# A helical minibinder against S-crystallin 4-like

The starting design is a 63-residue minibinder with two helices joined by a loop. Its target is S-crystallin 4-like from Xenia sp. Carnegie-2017, in a sequence that may represent a single domain of the protein.

Target: MAILRFLPREHGFMPETSLEIALADGIVDQIQDCVLKVIKMWFTKSPEKEKVKQDLNDNYFPKNLSYFEKMFQKNCKGQTYFFGEKVTYADINFFCFVNGFILSGQLEVPPILANYPGLTKTYTAMLNEPKLQNYLKNRPKTDGR

Starting design: GKSKKEKKSERDILIDLIIQMDKLQQKFQSFAKRFEKTGKPFNPDEFILAIVAFFFFRLAMLR

Co-folded model of the target and the binder:
């Protein structure tokens, strides 16, 4: 919980207000739960893995993405990131969840974001960073499990 | 071109964080592949706890 918040504070990726920090902390806690579900699925053996994977894709991820989209729309102030014009640790954690754990580092906007315009906006802004694109283009290709 | 005197920007720090998290993710996938090959039983709850401890250690090293 606190781990994913320490580093952004030292480097200025904080929301402005105490309320926004509390909201960001809640978003990150739920992102961590999403990440742990993926990791648990990776270490589940077939054929049970396929049932777990199907449930994540059909039920768990859509439920959580809807929650994240609601939080984005409530707090983005019409801007690019969860809490406005400036990137925060909420955006960093969300990007890493989607790109790293859903896509295994692929340079693309995944179809699962199609119904979530706010989440697509923050994800795409991060994906378009030139250094990140260069890294992802040169990343070893790995199969998602 | 960037100046040789230019210190790492906030954006560069952001991208470095993302890259480090991706490298961590790659290690977990590699371990999952080895686990599948060995056929050894695995306790997912202990593995999740190890992952949380590893994230804490990684973030502490970035201070």

The binder's first helix supplies most of the interface. Its L14 and I18 rest on a largely nonpolar target surface that includes I92, F95, M126 and L132, while its D22 meets the target's Y135 and R139. Farther along, binder F28, A32 and F35 gather around the target's W42 and F43. The loop and second helix add contacts with target F43, I39 and L7.

All structures and binding outcomes here are computed predictions, and none has been measured. Each mutant is compared with the parent sequence, meaning the best design up to that point.

## 1. Q25R, F55L, M61L and R63H

Binder Q25 lies against the target's W42, G100 and F101 and forms hydrogen bonds to R139 and the G100 backbone. Binder R63 pairs with target E10, while F55 and M61 have no lasting partners. The four mutations are expected to strengthen the complex, and the mutant becomes the parent sequence.

R25 keeps the nonpolar contacts but loses the hydrogen bonds and brings a positive charge near target R139. L61 grazes target F6 and P8, and L55 and H63 make no stable contact. These changes do not readily explain the gain.

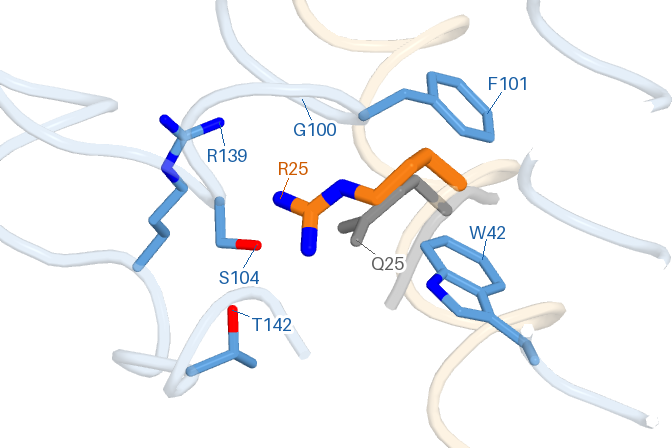
Q25R near target W42, G100, F101 and R139, with the old side chain in gray, the new one in orange and target residues in blue. Dashes in these pictures mark polar contacts in a single prediction; the discussion ignores those that don't recur across predictions.

## 2. E10H, R11Y, R25F and Q26W

Binder E10 skims target H11, G12 and F13, and R11 forms a salt bridge with target E129. R25 lies along target W42, G100 and F101, and Q26 hydrogen-bonds to target Y135. In this mutant, the predicted bond with the target is weaker, so the parent stays.

The binder shifts. Y11 reaches target K131 and F25 meets target C96 and G100, but H10 and W26 make only glancing contact. The added rings may not repay the lost salt bridge and the lost bond to Y135.

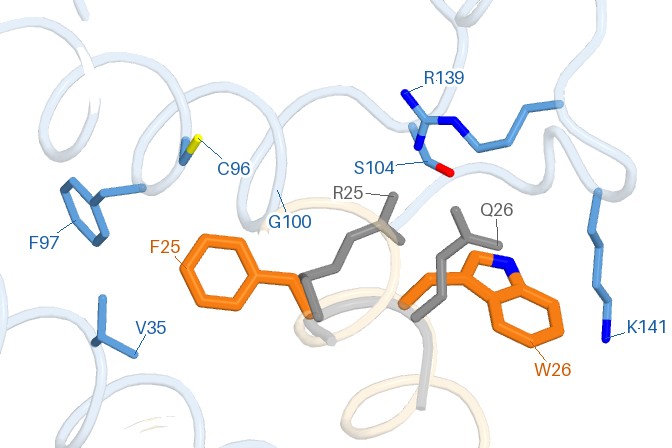
R25F and Q26W near target C96, G100, S104 and R139.

## 3. M21T and A32N

Binder M21 rests on target C96, and A32 fits against target W42 and F43. Should both mutations be made, recognition is predicted to deteriorate, and neither is kept.

The mutant cannot be placed reliably on the target. Both new residues are more polar and less favorable to a helix, which could matter at these nonpolar sites.

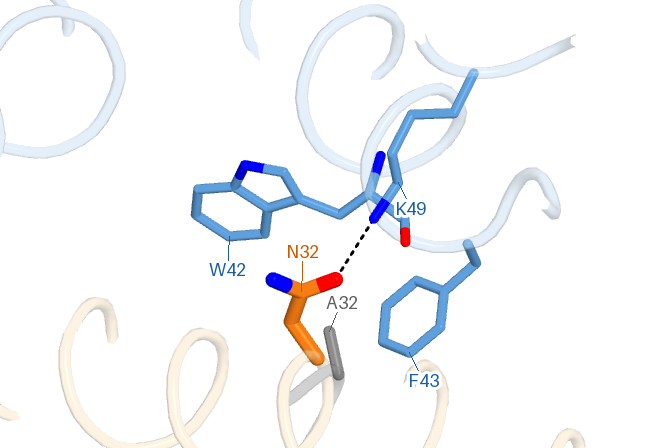
A32N beside target W42, F43 and K49.

## 4. E10N, D22E and F35K

Binder E10 has only marginal contacts, D22 engages target Y135 and R139, and F35 lies against target F43 and K45. The mutations are expected to weaken the complex greatly and are discarded.

The binding arrangement becomes uncertain. A longer acid at position 22 or a lysine close to target K45 could be responsible, but the effects cannot be separated.

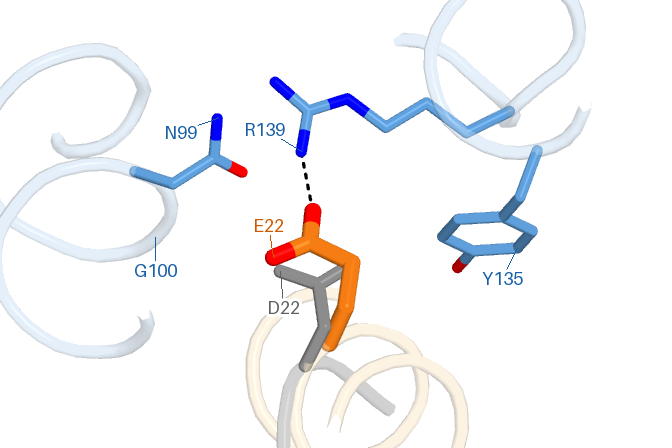
D22E near target Y135 and R139.

## 5. L17Q and F47A

Binder L17 touches target F13, and binder F47 touches target F43. The mutant's predicted bond is about as strong as that of the parent sequence, which is retained.

Q17 still reaches F13, whereas A47 loses contact. Binder I51 leaves target I39, and binder F54 finds target L36. The ring at position 47 appears dispensable here, perhaps because the second helix adjusts.

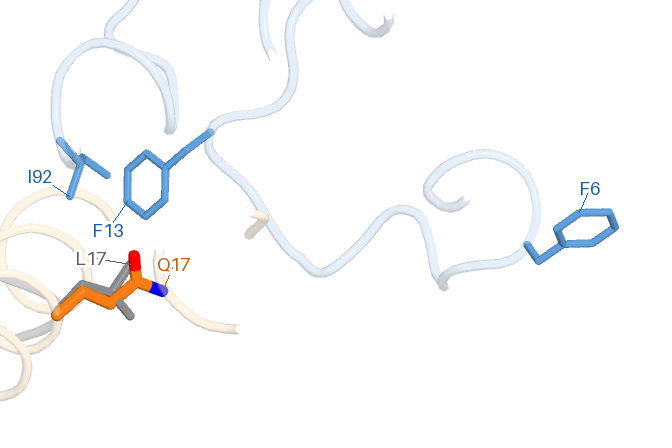
L17Q among target F6, F13 and I92.

## 6. F42P

F42, in the binder's connecting loop, leans on target F43. With proline in its place, recognition is predicted to improve, and the mutation is carried forward.

P42 keeps that contact, and binder L61 gains one with target Y89. Proline restricts the backbone, so it may hold the loop in a shape that positions the second helix well.

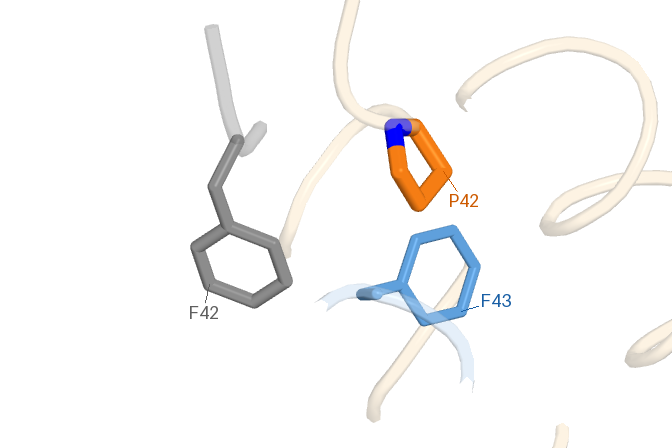
F42P beside target F43, with the old binder laid onto the new pose.

## 7. R11K, I13A and F54Y

Binder R11 pairs with target E129, I13 touches target F13, and F54 touches target V35. Together the mutations are expected to strengthen the complex, giving a new parent sequence.

K11 preserves the salt bridge, A13 still meets F13, and Y54 now lies against target F101. Binder F28 also reaches F101, while binder L17 moves from target F13 to I92. Fuller coverage of F101 may help, though no single mutation can be credited.

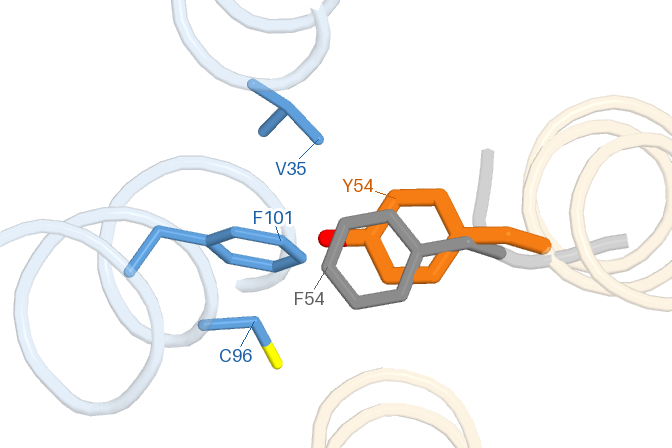
F54Y among target V35, C96 and F101.

## 8. F47E

Binder F47 now covers target I39 and F43. In the F47E mutant, the modelled bond is weaker than in the parent sequence, and phenylalanine stays.

E47 finds no stable partner. Binder F28 and Y54 also lose target F101, and L55 loses target Q32. Since alanine was tolerated alongside L17Q, the likely difficulty is a charge beside a nonpolar patch, more than the missing ring.

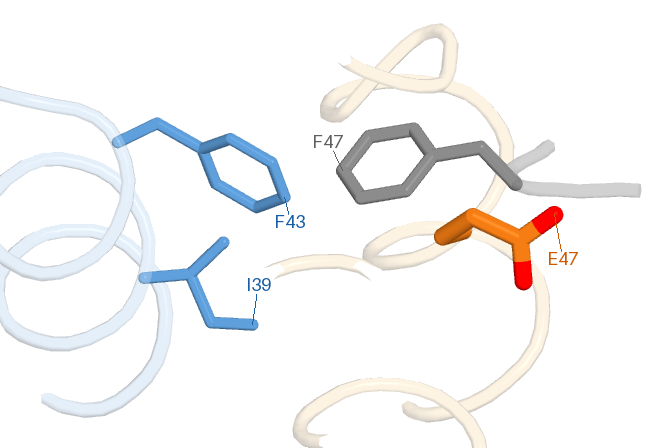
F47E near target I39 and F43.

## 9. L17I, M21H, Q29L and L62I

On the target, binder L17 contacts I92, M21 contacts C96, Q29 contacts W42 and T142, and L62 contacts M14 and Y89. Should all four be replaced, predicted recognition deteriorates, so the parent is unchanged.

I17 adds target F13, H21 adds target F101, L29 keeps the same partners, and I62 loses target M14. Binder D22 fits less closely against target R139, and binder R25 leaves target W42. A rigid, polar histidine may disturb this central region, but that remains an inference.

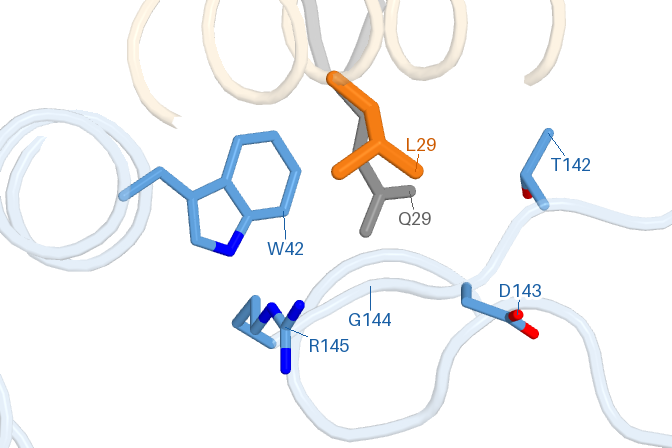
Q29L near target W42, T142 and R145.

## 10. L62F

Binder L62 sits against target M14 and Y89. L62F is expected to leave the complex essentially unchanged and is not adopted.

F62 holds neither contact, while binder F56 picks up target R5. Either the new contact compensates or this end of the helix contributes little.

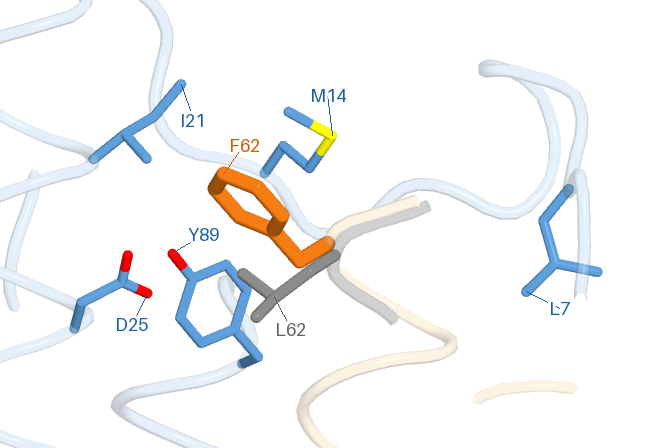
L62F near target L7, M14 and Y89.

## 11. F28I

Binder F28 lies among target I39, W42 and F101. In the F28I mutant, the predicted bond is stronger, and this becomes the parent sequence.

I28 retains I39 and W42 but gives up F101. Elsewhere, binder L17 regains target F13 and Q26 loses target P140. The smaller side chain may let the helix settle more comfortably, although the contacts do not establish this.

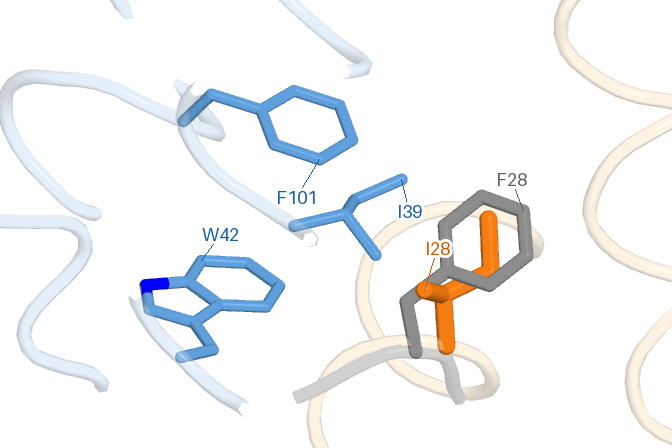
F28I among target I39, W42 and F101.

## 12. I15V and L17Y

Binder I15 touches target E129, K131 and L132, and L17 touches target F13 and I92. With both mutations, recognition is predicted to improve, and both are carried forward.

V15 and Y17 keep the same partners. Binder D12 closes on target K131 and M21 reaches target N93, while the salt bridge from binder K11 to target E129 is lost. Redistributing bulk may seat the helix better, but the share of each mutation is unknown.

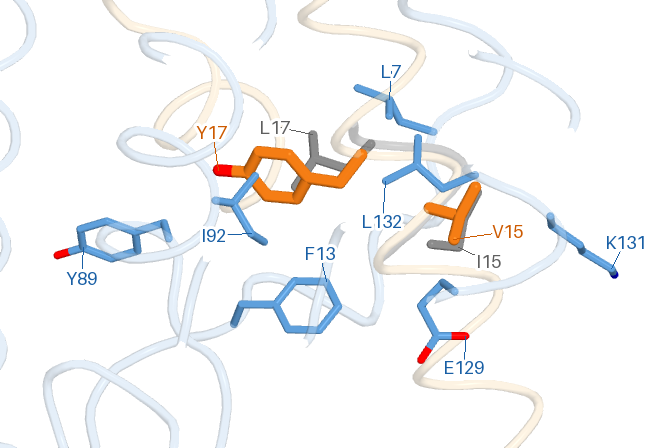
L17Y and I15V near target F13, I92, E129, K131 and L132.

## 13. L14G, D22E, A32G and E36R

Binder L14 nestles among target F13, V87, I92 and M126, and D22 bonds to target Y135 and R139. A32 meets target W42 and F43, and E36 pairs with target K49. These mutations are expected to weaken the complex severely, and none is kept.

Both glycines leave only faint contacts. E22 keeps the salt bridge but loses the hydrogen bond to Y135. R36 bonds to the W42 backbone yet places a like charge beside K49. Lost packing, a less stable helix and repulsion could all contribute.

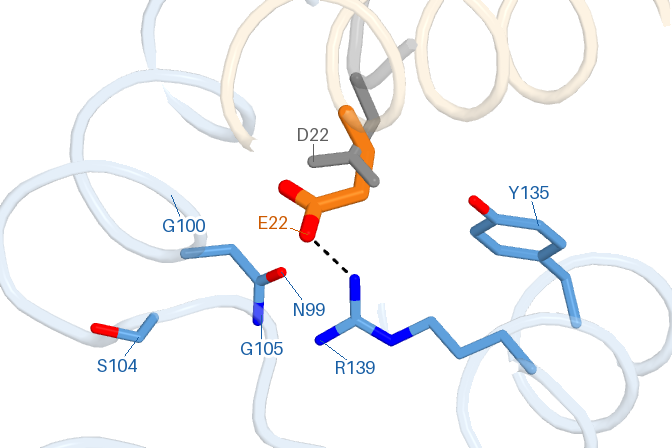
D22E near target G100, Y135 and R139.

## 14. F47E in the updated parent

Binder F47 touches target F43 in the present parent sequence. With glutamate there, the predicted bond is far weaker, and the mutation is dropped.

E47 stays against F43, and binder K11 recovers its salt bridge. However, binder L14, M21 and L55 lose target V87, N93 and V35, respectively. As in mutant 8, an acid beside this nonpolar patch seems to unsettle distant contacts.

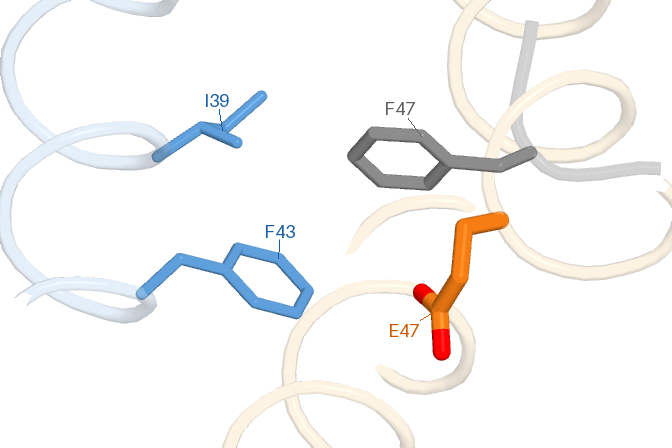
F47E beside target I39 and F43.

## 15. K27Q

Binder K27 has no lasting contact with the target. Should it become glutamine, recognition is predicted to continue much as before, so the parent stays.

Q27 touches target M1. A contact at the very end of a chain, which is often mobile, probably adds little.

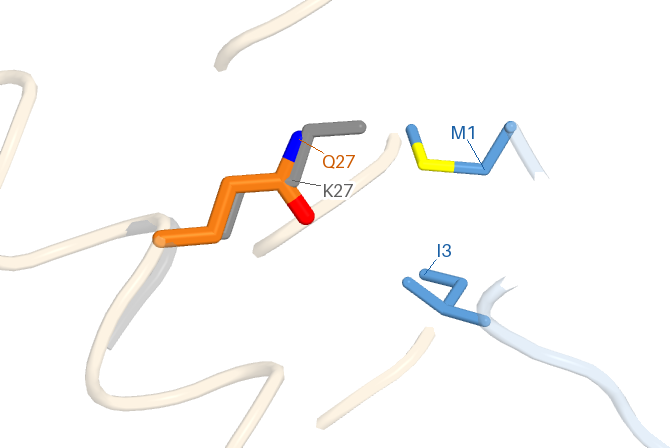
K27Q near target M1 and I3.

## 16. R25Q

Binder R25 lies on target G100 and F101, close to the positive R139. Restoring glutamine is expected to weaken the complex, so arginine remains.

Q25 recovers its hydrogen bonds to R139 and the G100 backbone. Meanwhile, binder R58 trades its salt bridge with target D25 for a contact with N93, and binder L55 loses target V35. Better local chemistry apparently comes at the expense of the second helix's fit.

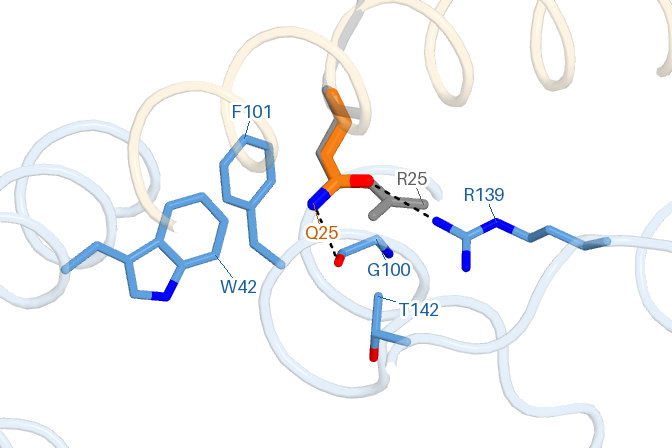
R25Q near target G100, F101 and R139.

## 17. Y54M

Binder Y54 spans target V35 and F101. In the Y54M mutant, the computed bond is weaker than in the parent sequence, and tyrosine is retained.

M54 keeps both partners and adds target I39, but binder L14, I18 and M21 lose target V87, M126 and N93, respectively. A rigid ring may brace the binder better than a flexible chain does.

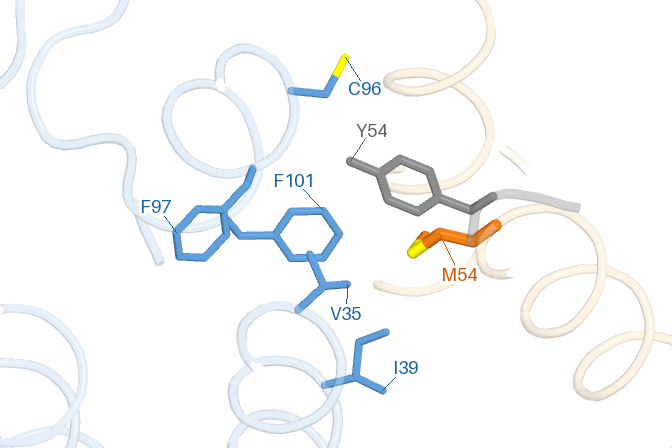
Y54M among target V35, I39 and F101.

## 18. Q29E

Binder Q29 rests against target W42 and T142. With glutamate there, predicted recognition is about the same, and the parent is kept.

E29 stays on W42 and hydrogen-bonds to T142, while binder K11 again pairs with target E129. These polar gains may be offset by the cost of shedding water.

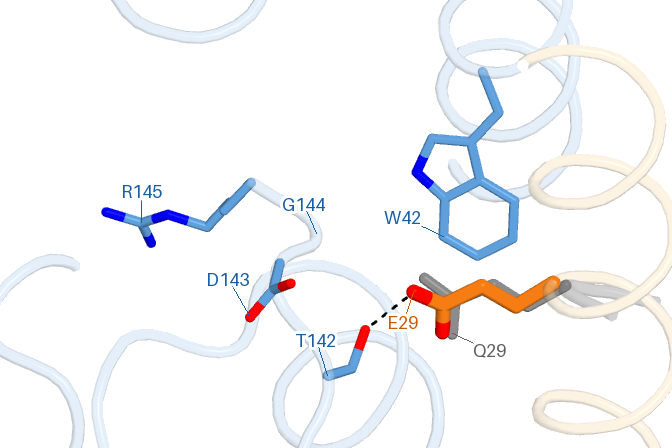
Q29E near target W42, T142 and R145.

## 19. A13L, Q29F and L55A

Binder A13 touches target H11 and F13, and Q29 touches target W42 and T142. L55 meets target Q32, V35 and L36. The mutations are expected to leave the complex roughly unchanged and are not carried forward.

L13 keeps only F13, F29 keeps both partners, and A55 keeps only Q32, which binder Y54 now also reaches. These positions seem tolerant, although gains and losses could be cancelling.

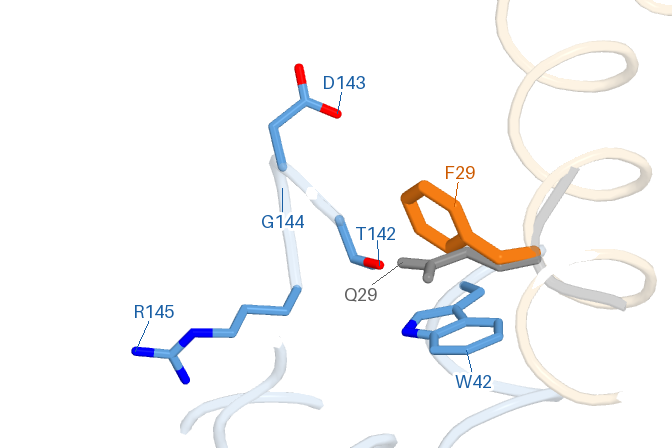
Q29F near target W42, T142 and R145.

## What the target favors

The best design is mutant 12, which is predicted to bind far better than the starting design and has a confidently modelled interface.

Final design: GKSKKEKKSEKDALVDYIIQMDKLRQKIQSFAKRFEKTGKPPNPDEFILAIVAYLFFRLALLH

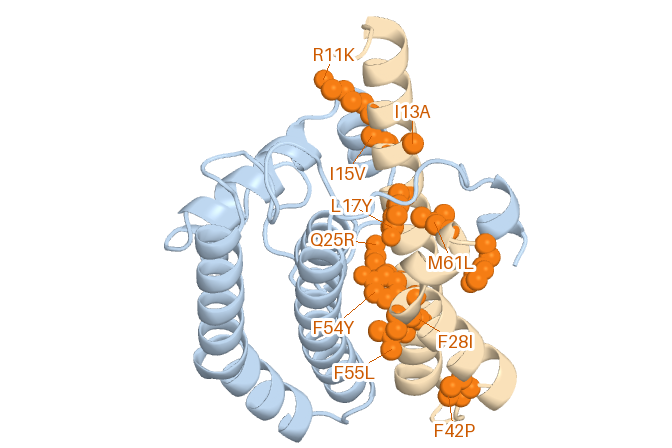
The final complex, with the target in pale blue, the binder in pale orange and side chains that differ from the start as orange spheres.

The predictions favor a first helix with a continuous nonpolar face. Binder L14, V15, Y17, I18 and M21 cover the target surface formed by F13, I92, C96, M126 and L132, while I28, A32 and F35 meet target I39, W42 and F43. Binder D22 anchors the middle at target Y135 and R139, and the acids D12 and E36 complement target K131 and K49.

Single mutations give the clearest preferences in the binder: arginine over glutamine at 25, isoleucine over phenylalanine at 28, proline over phenylalanine at 42, and tyrosine over methionine at 54. On the second helix, R58 adds a salt bridge to target D25. Binder positions 27, 29 and 62 appear more permissive.

The predictions argue most clearly against glutamate at binder position 47. They also disfavor combinations that strip or polarize positions 14, 21, 32 and 35, or lengthen D22, though those changes are never tested alone. An added hydrogen bond or contact is not enough in itself, and the favored side chains appear to be those that keep both helices seated together.